The surface covered on this target, a bacterial DUF6285 domain-containing protein, was mostly helical, with hydrophobic side chains interspersed among arginines and acidic residues.

Target sequence: MQDRPSAIELLEAAAQFVDREIVPNTEGARQFQSRVVANVMRIVAREIEMGERLMREEVDALAALLGHPRPHLHASEDVRREAMKLNEELSAKIRAGEADQGPFRARVFELTRRIVEDKLKIANPRYLEADLKLRQRAHS

Starting minibinder, 84 residues: NSIDASIGKLIMKYFIEYLALKKVAGKYKGFIERMNPVIIEVFRMFIKENNLKKEDVIKLIKEEGFDPSEIDLDFIDELFEELQ

The predicted pose of the binder on its target:
């Protein structure tokens, strides 16, 4: 059983302390930097919370797009290595012009959007939520 | 045949977030090793298909309401490196 508070809970508490106690008691560049520090803590907390799951999903989607069997990887380092390998393989195909036209192009753009959205879930989820709402209204 | 402008917007936001973290991590070598090469190549396709220049990318960033002071000009140069 993991002790409480967890790493995520500690990061969220530290970020909240910075926002409530440090930011309002600082000015100028120091105040801006303090907001950045709190934001970095929240990004790291989201990375711990969801980063491995999102990477495993990315590996599965890349393998499917590239016509590979679905990998069954247990160790986190093997998942990270496979993600790098598959992204390098796809990027080489894009550079070679294989995504210039046709159904593969559409699949590459769909997957790239998903990858970027997943990165924004960690980096700036508020921006992603606002963008998704705007896209829904544009299509309705 | 044009890349949907909404994916270009999302990629630009990701670049801004990535560069902000790189700026913070600049004192800690190895924090961010490199950007996802698929995202880079798809954005280069967007640049090429829309005949964008460096000034156009900066203008699009401003028009989308992103803070232009967060733009690393060296990164913009890298995006245009080896465009065909």
């Amino acid at each position: 059983m993991q002790d409480r508070p967890s790493a995520i809970e500690l990061l969220e508490a530290a970020a909240q302390f910075v926002d409530r106690e440090i930011v309002p008691n600082t000015e100028g560049a120091r105040q801006f930097q303090s907001r950045v520090v709190a934001n970095v803590m929240r990004i790291v907390a989201r990375e711990i919370e969801m980063g491995e799951r999102l990477m495993r999903e990315e590996v599965d989607a890349l393998a499917a797009l590239l016509g590979h069997p679905r990998p069954h990887l247990h160790a986190s380092e093997d998942v990270r290595r496979e993600a790098m390998k598959l992204n390098e393989e796809l990027s080489a195909k894009i550079r070679a012009g294989e995504a210039d036209q046709g159904p593969f192009r559409a699949r590459v753009f769909e997957l790239t959007r998903r990858i970027v959205e997943d990165k924004l879930k960690i980096a700036n989820p508020r921006y992603l939520e606002a963008d998704l709402k705007l896209r829904q209204r544009a299509h309705s | 045949n044009s890349i949907d402008a909404s994916i270009g917007k999302l990629i630009m936001k990701y670049f801004i977030e990535y560069l902000a973290l790189k700026k913070v991590a600049g004192k800690y070598k190895g924090f961010i090793e490199r950007m996802n090469p698929v995202i880079i190549e798809v954005f280069r396709m967007f640049i090429k298909e829309n005949n964008l220049k460096k000034e156009d990318v900066i203008k699009l960033i401003k028009e989308e309401g992103f803070d232009p002071s967060e733009i690393d000009l060296d990164f913009i140069d890298e995006l245009f490196e080896e465009l065909q």

All structures and binding effects here were computed, and none has been tested at the bench. Each variant was made from the parent, meaning the best design up to that point.

With Ser6→Arg, Lys13→Ala and Glu70→Tyr, interaction with the target was predicted to be favoured. Position 6 exchanged a hydrogen bond to target Arg113 for salt bridges to Glu117 and Asp131, perhaps outweighing repulsion from nearby Arg113 and Arg135. Ala13 kept target Tyr127 but lost Leu120, while Tyr70 gave its loop a new contact with target Phe32. All three substitutions were carried forward, their separate contributions unknown.

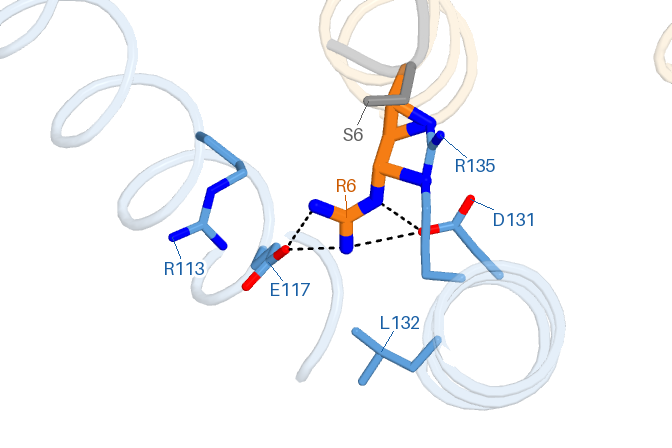
Ser6→Arg, with the old side chain in gray, the new in orange, and target residues including Glu117 and Asp131 in blue. The close-ups each come from a single predicted structure, whose polar contacts are dashed; a bond that most other predictions lack is treated as absent in the text.

Adding Arg6→Phe, Leu10→Met and Val42→Ala was expected to make binding weaker. Phe6 could not form arginine's salt bridges, and the shorter Ala42 lost target Phe109. Met10 reached more of the target, adding Val116 and Glu117, but apparently did not compensate.

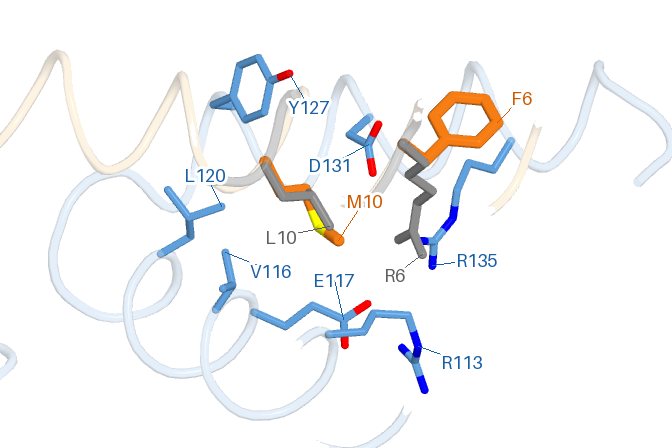
Leu10→Met and Arg6→Phe beside target Val116, Glu117, Leu120 and Arg135.

For Leu10→Lys, Asn36→Gln and Pro37→Trp, the modelled strength of binding shrank. Lys10 gave up packing against target Leu120 to pair with Glu117 and Asp131, while binder Arg6 lost its Glu117 bridge, suggesting that the two cations competed. Gln36 and the Trp37 backbone gained hydrogen bonds without rescuing the variant.

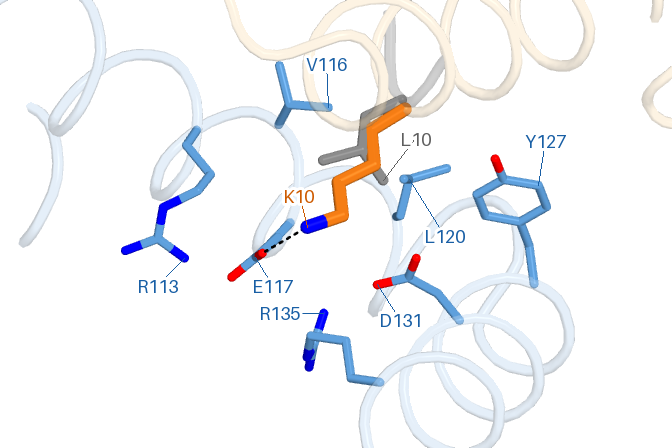
Leu10→Lys among target Glu117, Leu120 and Asp131.

The modelled interaction was disfavoured under Val38→Leu, Val42→Ile and Glu49→Met, all in the second helix. Ile42 added a contact with target Ile94, but Met49 replaced the salt bridge to target Arg105 with packing, and the binder's N-terminus lost its hold on Arg105 and Phe109. The extra hydrophobic bulk may have displaced useful contacts.

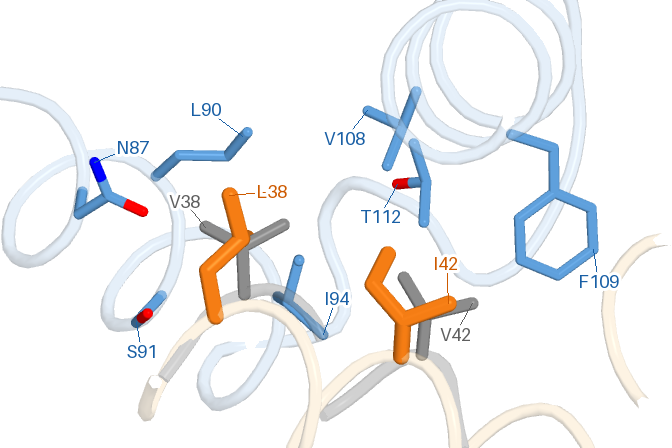
Val38→Leu and Val42→Ile facing target Leu90, Ile94, Phe109 and Thr112.

Ile39→Phe alone made predicted binding tighter. Early in the second helix, isoleucine had touched target Val116 and Lys119; the ring kept both and added Thr112 and Ile115. It probably filled a largely nonpolar space that isoleucine had left partly empty. Phe39 joined the parent.

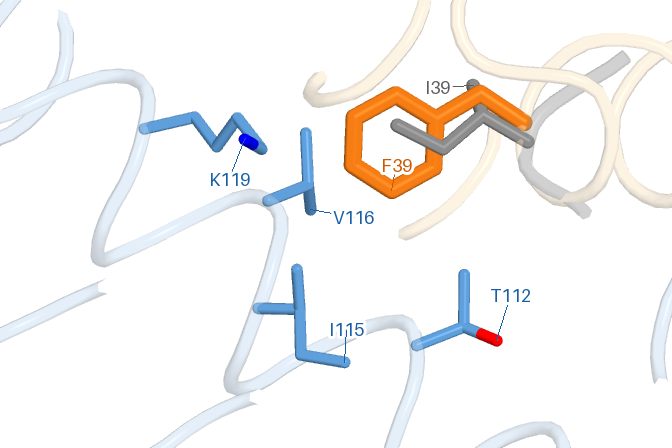
Ile39→Phe against target Thr112, Ile115, Val116 and Lys119.

With Lys9→Arg, Leu10→Ile and Val38→Leu, computed affinity fell. Arg9, like the lysine, only grazed target Tyr127. Ile10 lost target Leu120, and Leu38 kept target Leu90 but lost Asn87 and Ser91. Both positions stayed hydrophobic, so side-chain shape may have mattered.

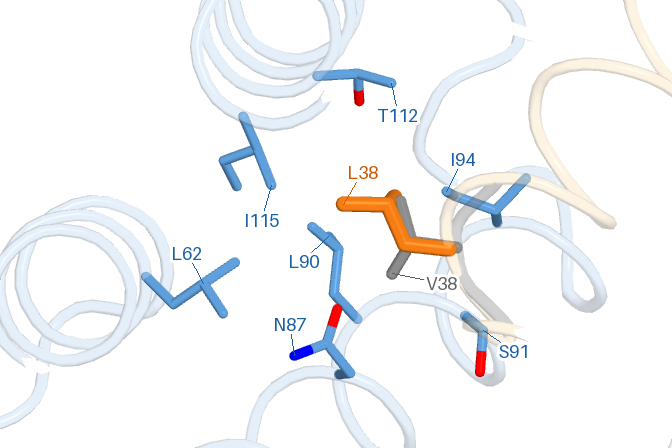
Val38→Leu near target Asn87, Leu90 and Ser91.

Under Arg6→His, Glu41→Lys and Met45→Tyr, association was predicted to be less favourable. His6 offered hydrogen bonds in place of salt bridges, and Lys41 put a positive charge beside target Arg95, formerly the glutamate's partner. Those costs plausibly exceeded the benefit of Tyr45's new hydrogen bond to target Asp100.

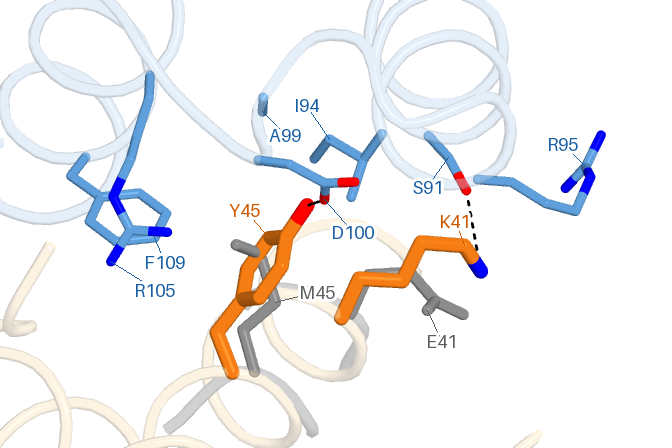
Met45→Tyr and Glu41→Lys with target Ile94, Arg95 and Asp100.

Introducing Arg6→Tyr, Lys9→Arg and Glu64→Gln was expected to loosen binding. Tyr6 hydrogen-bonded to target Glu117 but had no charge to pair with it. Arg9 took over the bridge to target Asp131, though close to the like-charged Arg135, and Gln64 kept the hydrogen bond to target Tyr127. A cation at position 9 seemed an incomplete replacement for one at 6.

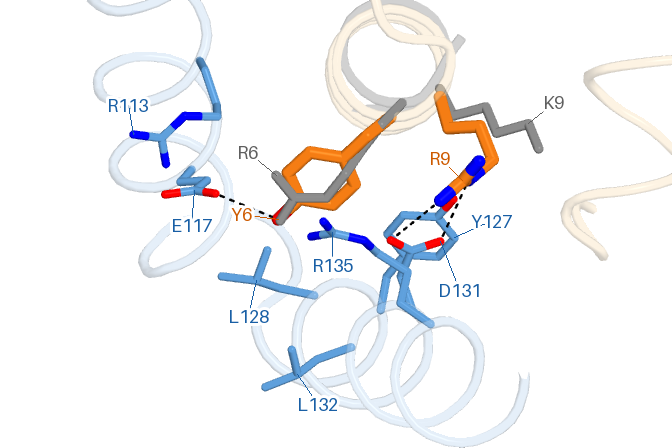
Arg6→Tyr and Lys9→Arg near target Glu117, Asp131 and Arg135.

For Leu10→Phe, Ala13→Arg and Asn36→Phe, predicted binding strength dropped sharply. Phe10 spread across target Glu117, Leu120, Tyr127, Leu128 and Asp131, Arg13 stayed against Tyr127, and Phe36 moved onto the patch used by binder Phe39. Binder Arg6 lost its Glu117 bridge and binder Ile11 lost target Val116. Crowding was possible, but the contacts did not explain so large a drop.

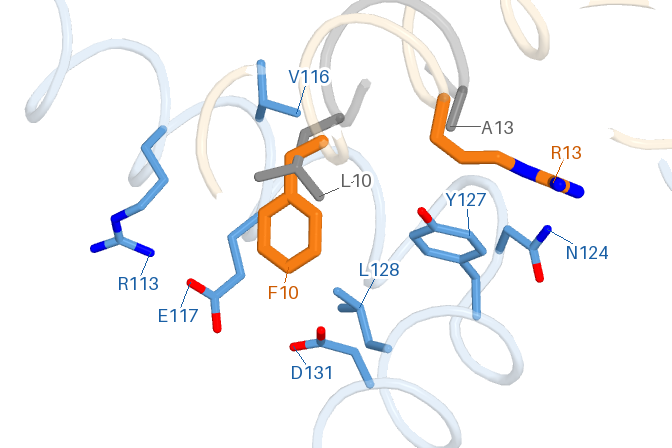
Leu10→Phe and Ala13→Arg beside target Glu117, Tyr127 and Leu128.

With Ile11→Lys, Val24→Tyr and Glu41→Trp, the computed interaction was strongly disfavoured. The binder could not be placed reliably, so there were no new contacts to read. Possible causes included putting a charge where Ile11 had met target Val116 and removing Glu41's salt bridge to target Arg95.

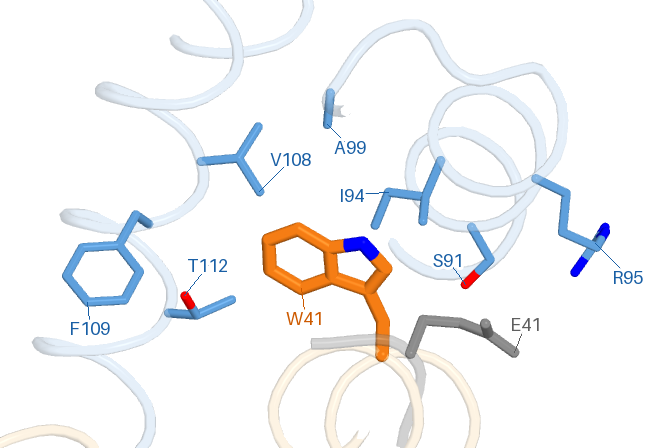
Glu41→Trp with target Ser91, Ile94 and Arg95.

Adding Ser2→Thr, Ile3→Leu and Val38→Ser weakened modelled binding. The two N-terminal positions kept much the same contacts. Ser38 hydrogen-bonded to target Asn87 and still touched Leu90, but lost valine's packing against Asn87 and Ser91, which a small polar group may have been unable to repay.

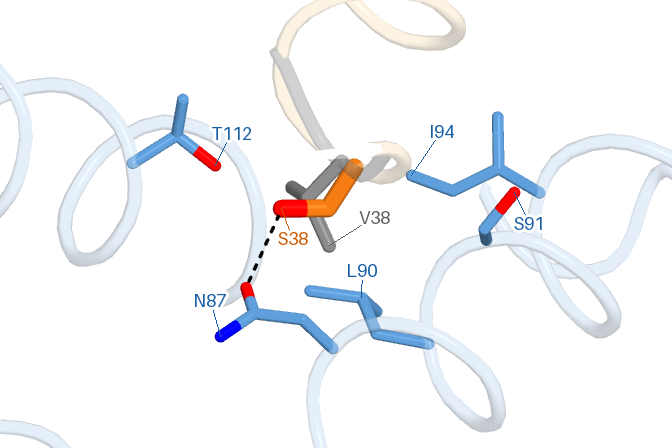
Val38→Ser facing target Asn87, Leu90 and Ser91.

For Glu41→Asp, predicted binding strength persisted at about the parent's level. The shorter acid kept the salt bridge to target Arg95 and the packing against Ile94, and now hydrogen-bonded to Ser91. Charge therefore seemed more important here than length. The parent retained Glu41.

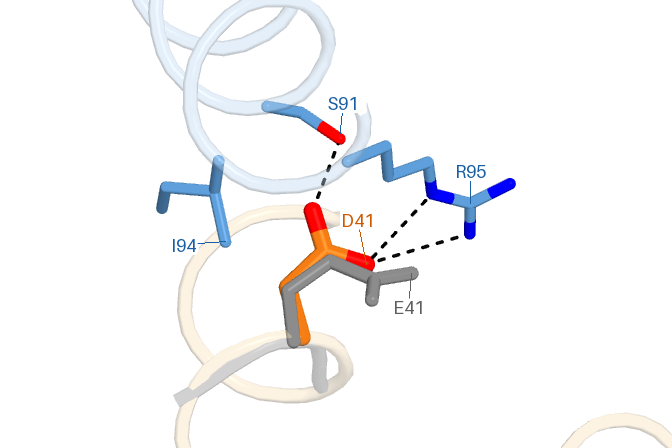
Glu41→Asp beside target Ser91, Ile94 and Arg95.

Under Ile7→Leu, Leu10→Arg and Phe39→His, the interaction was expected to be disfavoured. Leu7 kept isoleucine's partners. Arg10, like the earlier lysine, paired with target Glu117 and Asp131 while binder Arg6 lost its Glu117 bridge. The smaller, more polar His39 lost target Thr112 and Ile115, the very contacts phenylalanine had added.

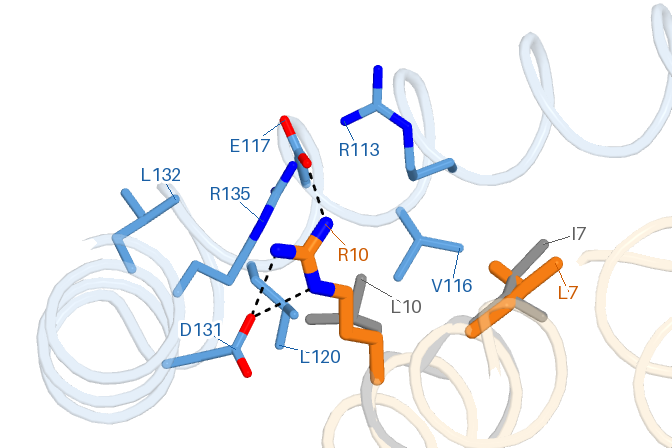
Leu10→Arg and Ile7→Leu among target Arg113, Glu117 and Asp131.

Introducing Ile7→Leu, Lys9→Asn and Ala25→Arg tightened predicted binding. Leu7 again lay against target Phe109, Thr112 and Arg113. Asn9 made a backbone hydrogen bond with target Tyr127, which lysine had only brushed, while Arg25 found no steady partner. Elsewhere, binder Leu10 gained target Asp131 and binder Leu21 gained target Ile43. The first helix may have settled differently, but no single substitution could be credited, and all three entered the parent.

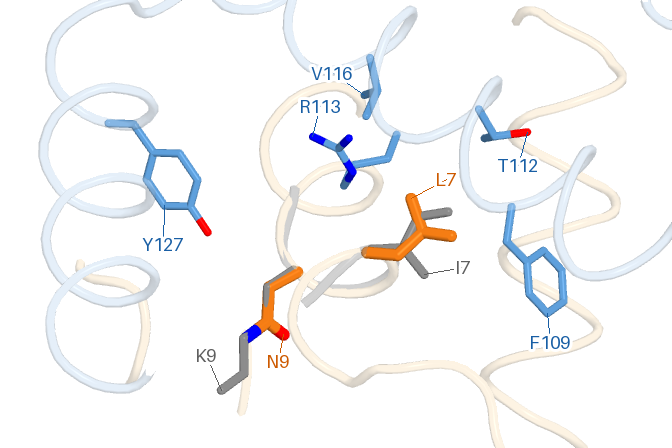
Ile7→Leu and Lys9→Asn with target Phe109, Thr112, Arg113 and Tyr127.

For Ile11→Leu, Glu17→Thr and Tyr18→Gln, computed affinity declined. Leu11 still met target Val116, Thr17 preserved the hydrogen bond to target Asn124, and Gln18 scarcely reached the target. Beyond binder Leu10 losing target Asp131, the contacts offered little explanation.

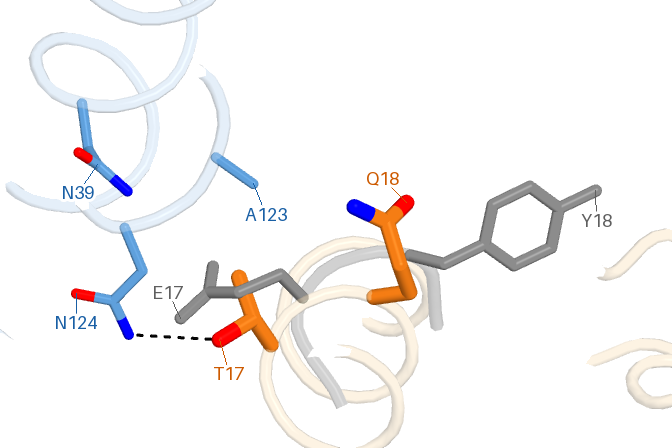
Glu17→Thr and Tyr18→Gln near target Asn39, Ala123 and Asn124.

With Val38→Lys, Glu64→Tyr and Tyr70→Ile, the modelled interaction was heavily disfavoured. Lys38 reached target Glu58 for a salt bridge but lay against Leu90 and Ile115, where shielding a charge from water was probably costly. Ile70 kept target Phe32, whereas Tyr64 and binder Asn9 both lacked the parent's hydrogen bonds to target Tyr127.

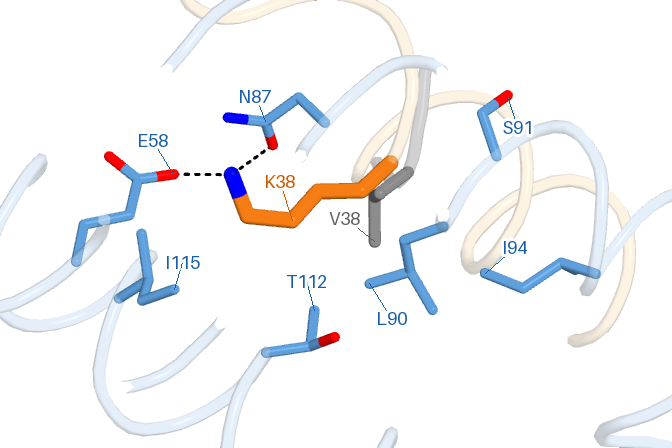
Val38→Lys among target Glu58, Leu90 and Ile115.

Adding Glu17→Asp, Phe39→Trp and Glu64→Gly was predicted to weaken binding. Asp17 lost target Ala123, and the bulkier Trp39 lost target Lys119. Gly64 removed a hydrogen bond to target Tyr127 and may also have destabilised the binder's third helix.

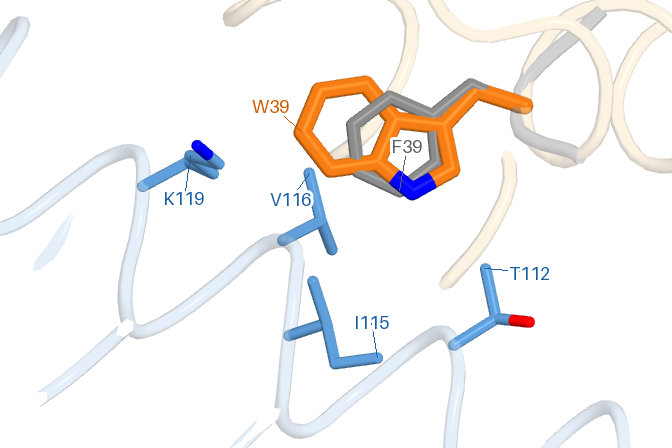
Phe39→Trp against target Thr112, Ile115, Val116 and Lys119.

For Asn1→Glu, Ser2→Tyr and Glu64→Asp, the expected strength of binding diminished. Glu1 and Asp64 preserved the hydrogen bonds to target Arg105 and Tyr127, respectively, and Tyr2 made only glancing contact. Binder Tyr14, however, lost target Val116, Leu120 and Ala123, hinting at a shifted pose that the local contacts did not explain.

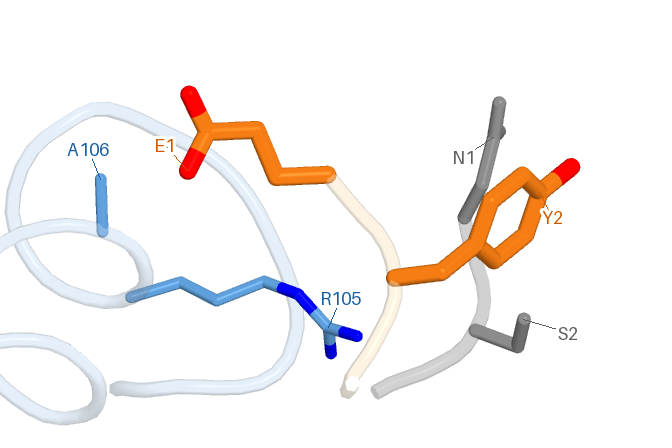
Asn1→Glu and Ser2→Tyr near target Arg105 and Ala106, with the old binder superimposed on the new pose.

The best design overall was the Ile7→Leu, Lys9→Asn and Ala25→Arg variant, which inherited Ser6→Arg, Lys13→Ala, Glu70→Tyr and Ile39→Phe. It was predicted to bind far better than the starting design, with a confidently modelled interface.

Final sequence: NSIDARLGNLIMAYFIEYLALKKVRGKYKGFIERMNPVFIEVFRMFIKENNLKKEDVIKLIKEEGFDPSYIDLDFIDELFEELQ

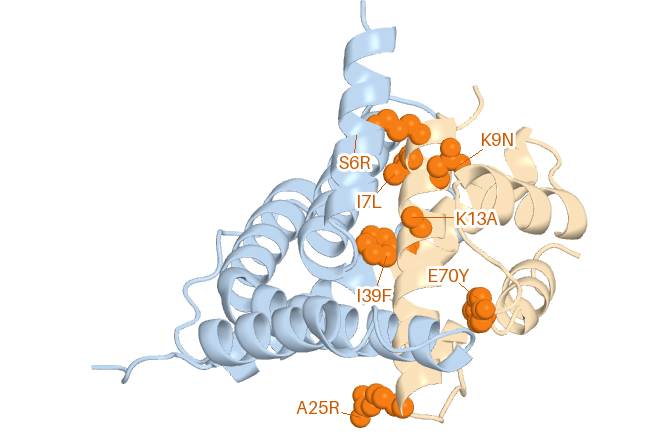
The final complex, with the target in pale blue, the binder in pale orange, and side chains that differ from the start as orange spheres.

Taken together, the predictions favoured a closely fitted hydrophobic centre. The clearest evidence was for binder Phe39 against target Thr112, Ile115, Val116 and Lys119; most other preferences were inferred from combined substitutions. The binder's second helix also supplied a compact Val38 against target Leu90, with Val42 and Met45 against target Phe109. Its first helix covered the target's Phe109 to Ala123 stretch with aliphatic residues at 7, 10 and 11 and the ring of Tyr14.

Around that centre, the favoured designs matched the target's charges, with binder Arg6 near Asp131, an acid at 41 for Arg95, and binder Glu49 for Arg105. Binder Asn9 and Glu64 hydrogen-bonded with target Tyr127, and binder Tyr70 rested on target Phe32. The changes to avoid, by these predictions, were charges at binder positions 10, 11 or 38, replacement of Leu10 or Val38 even by similar residues, histidine or tryptophan at 39, and giving up those salt bridges for extra packing.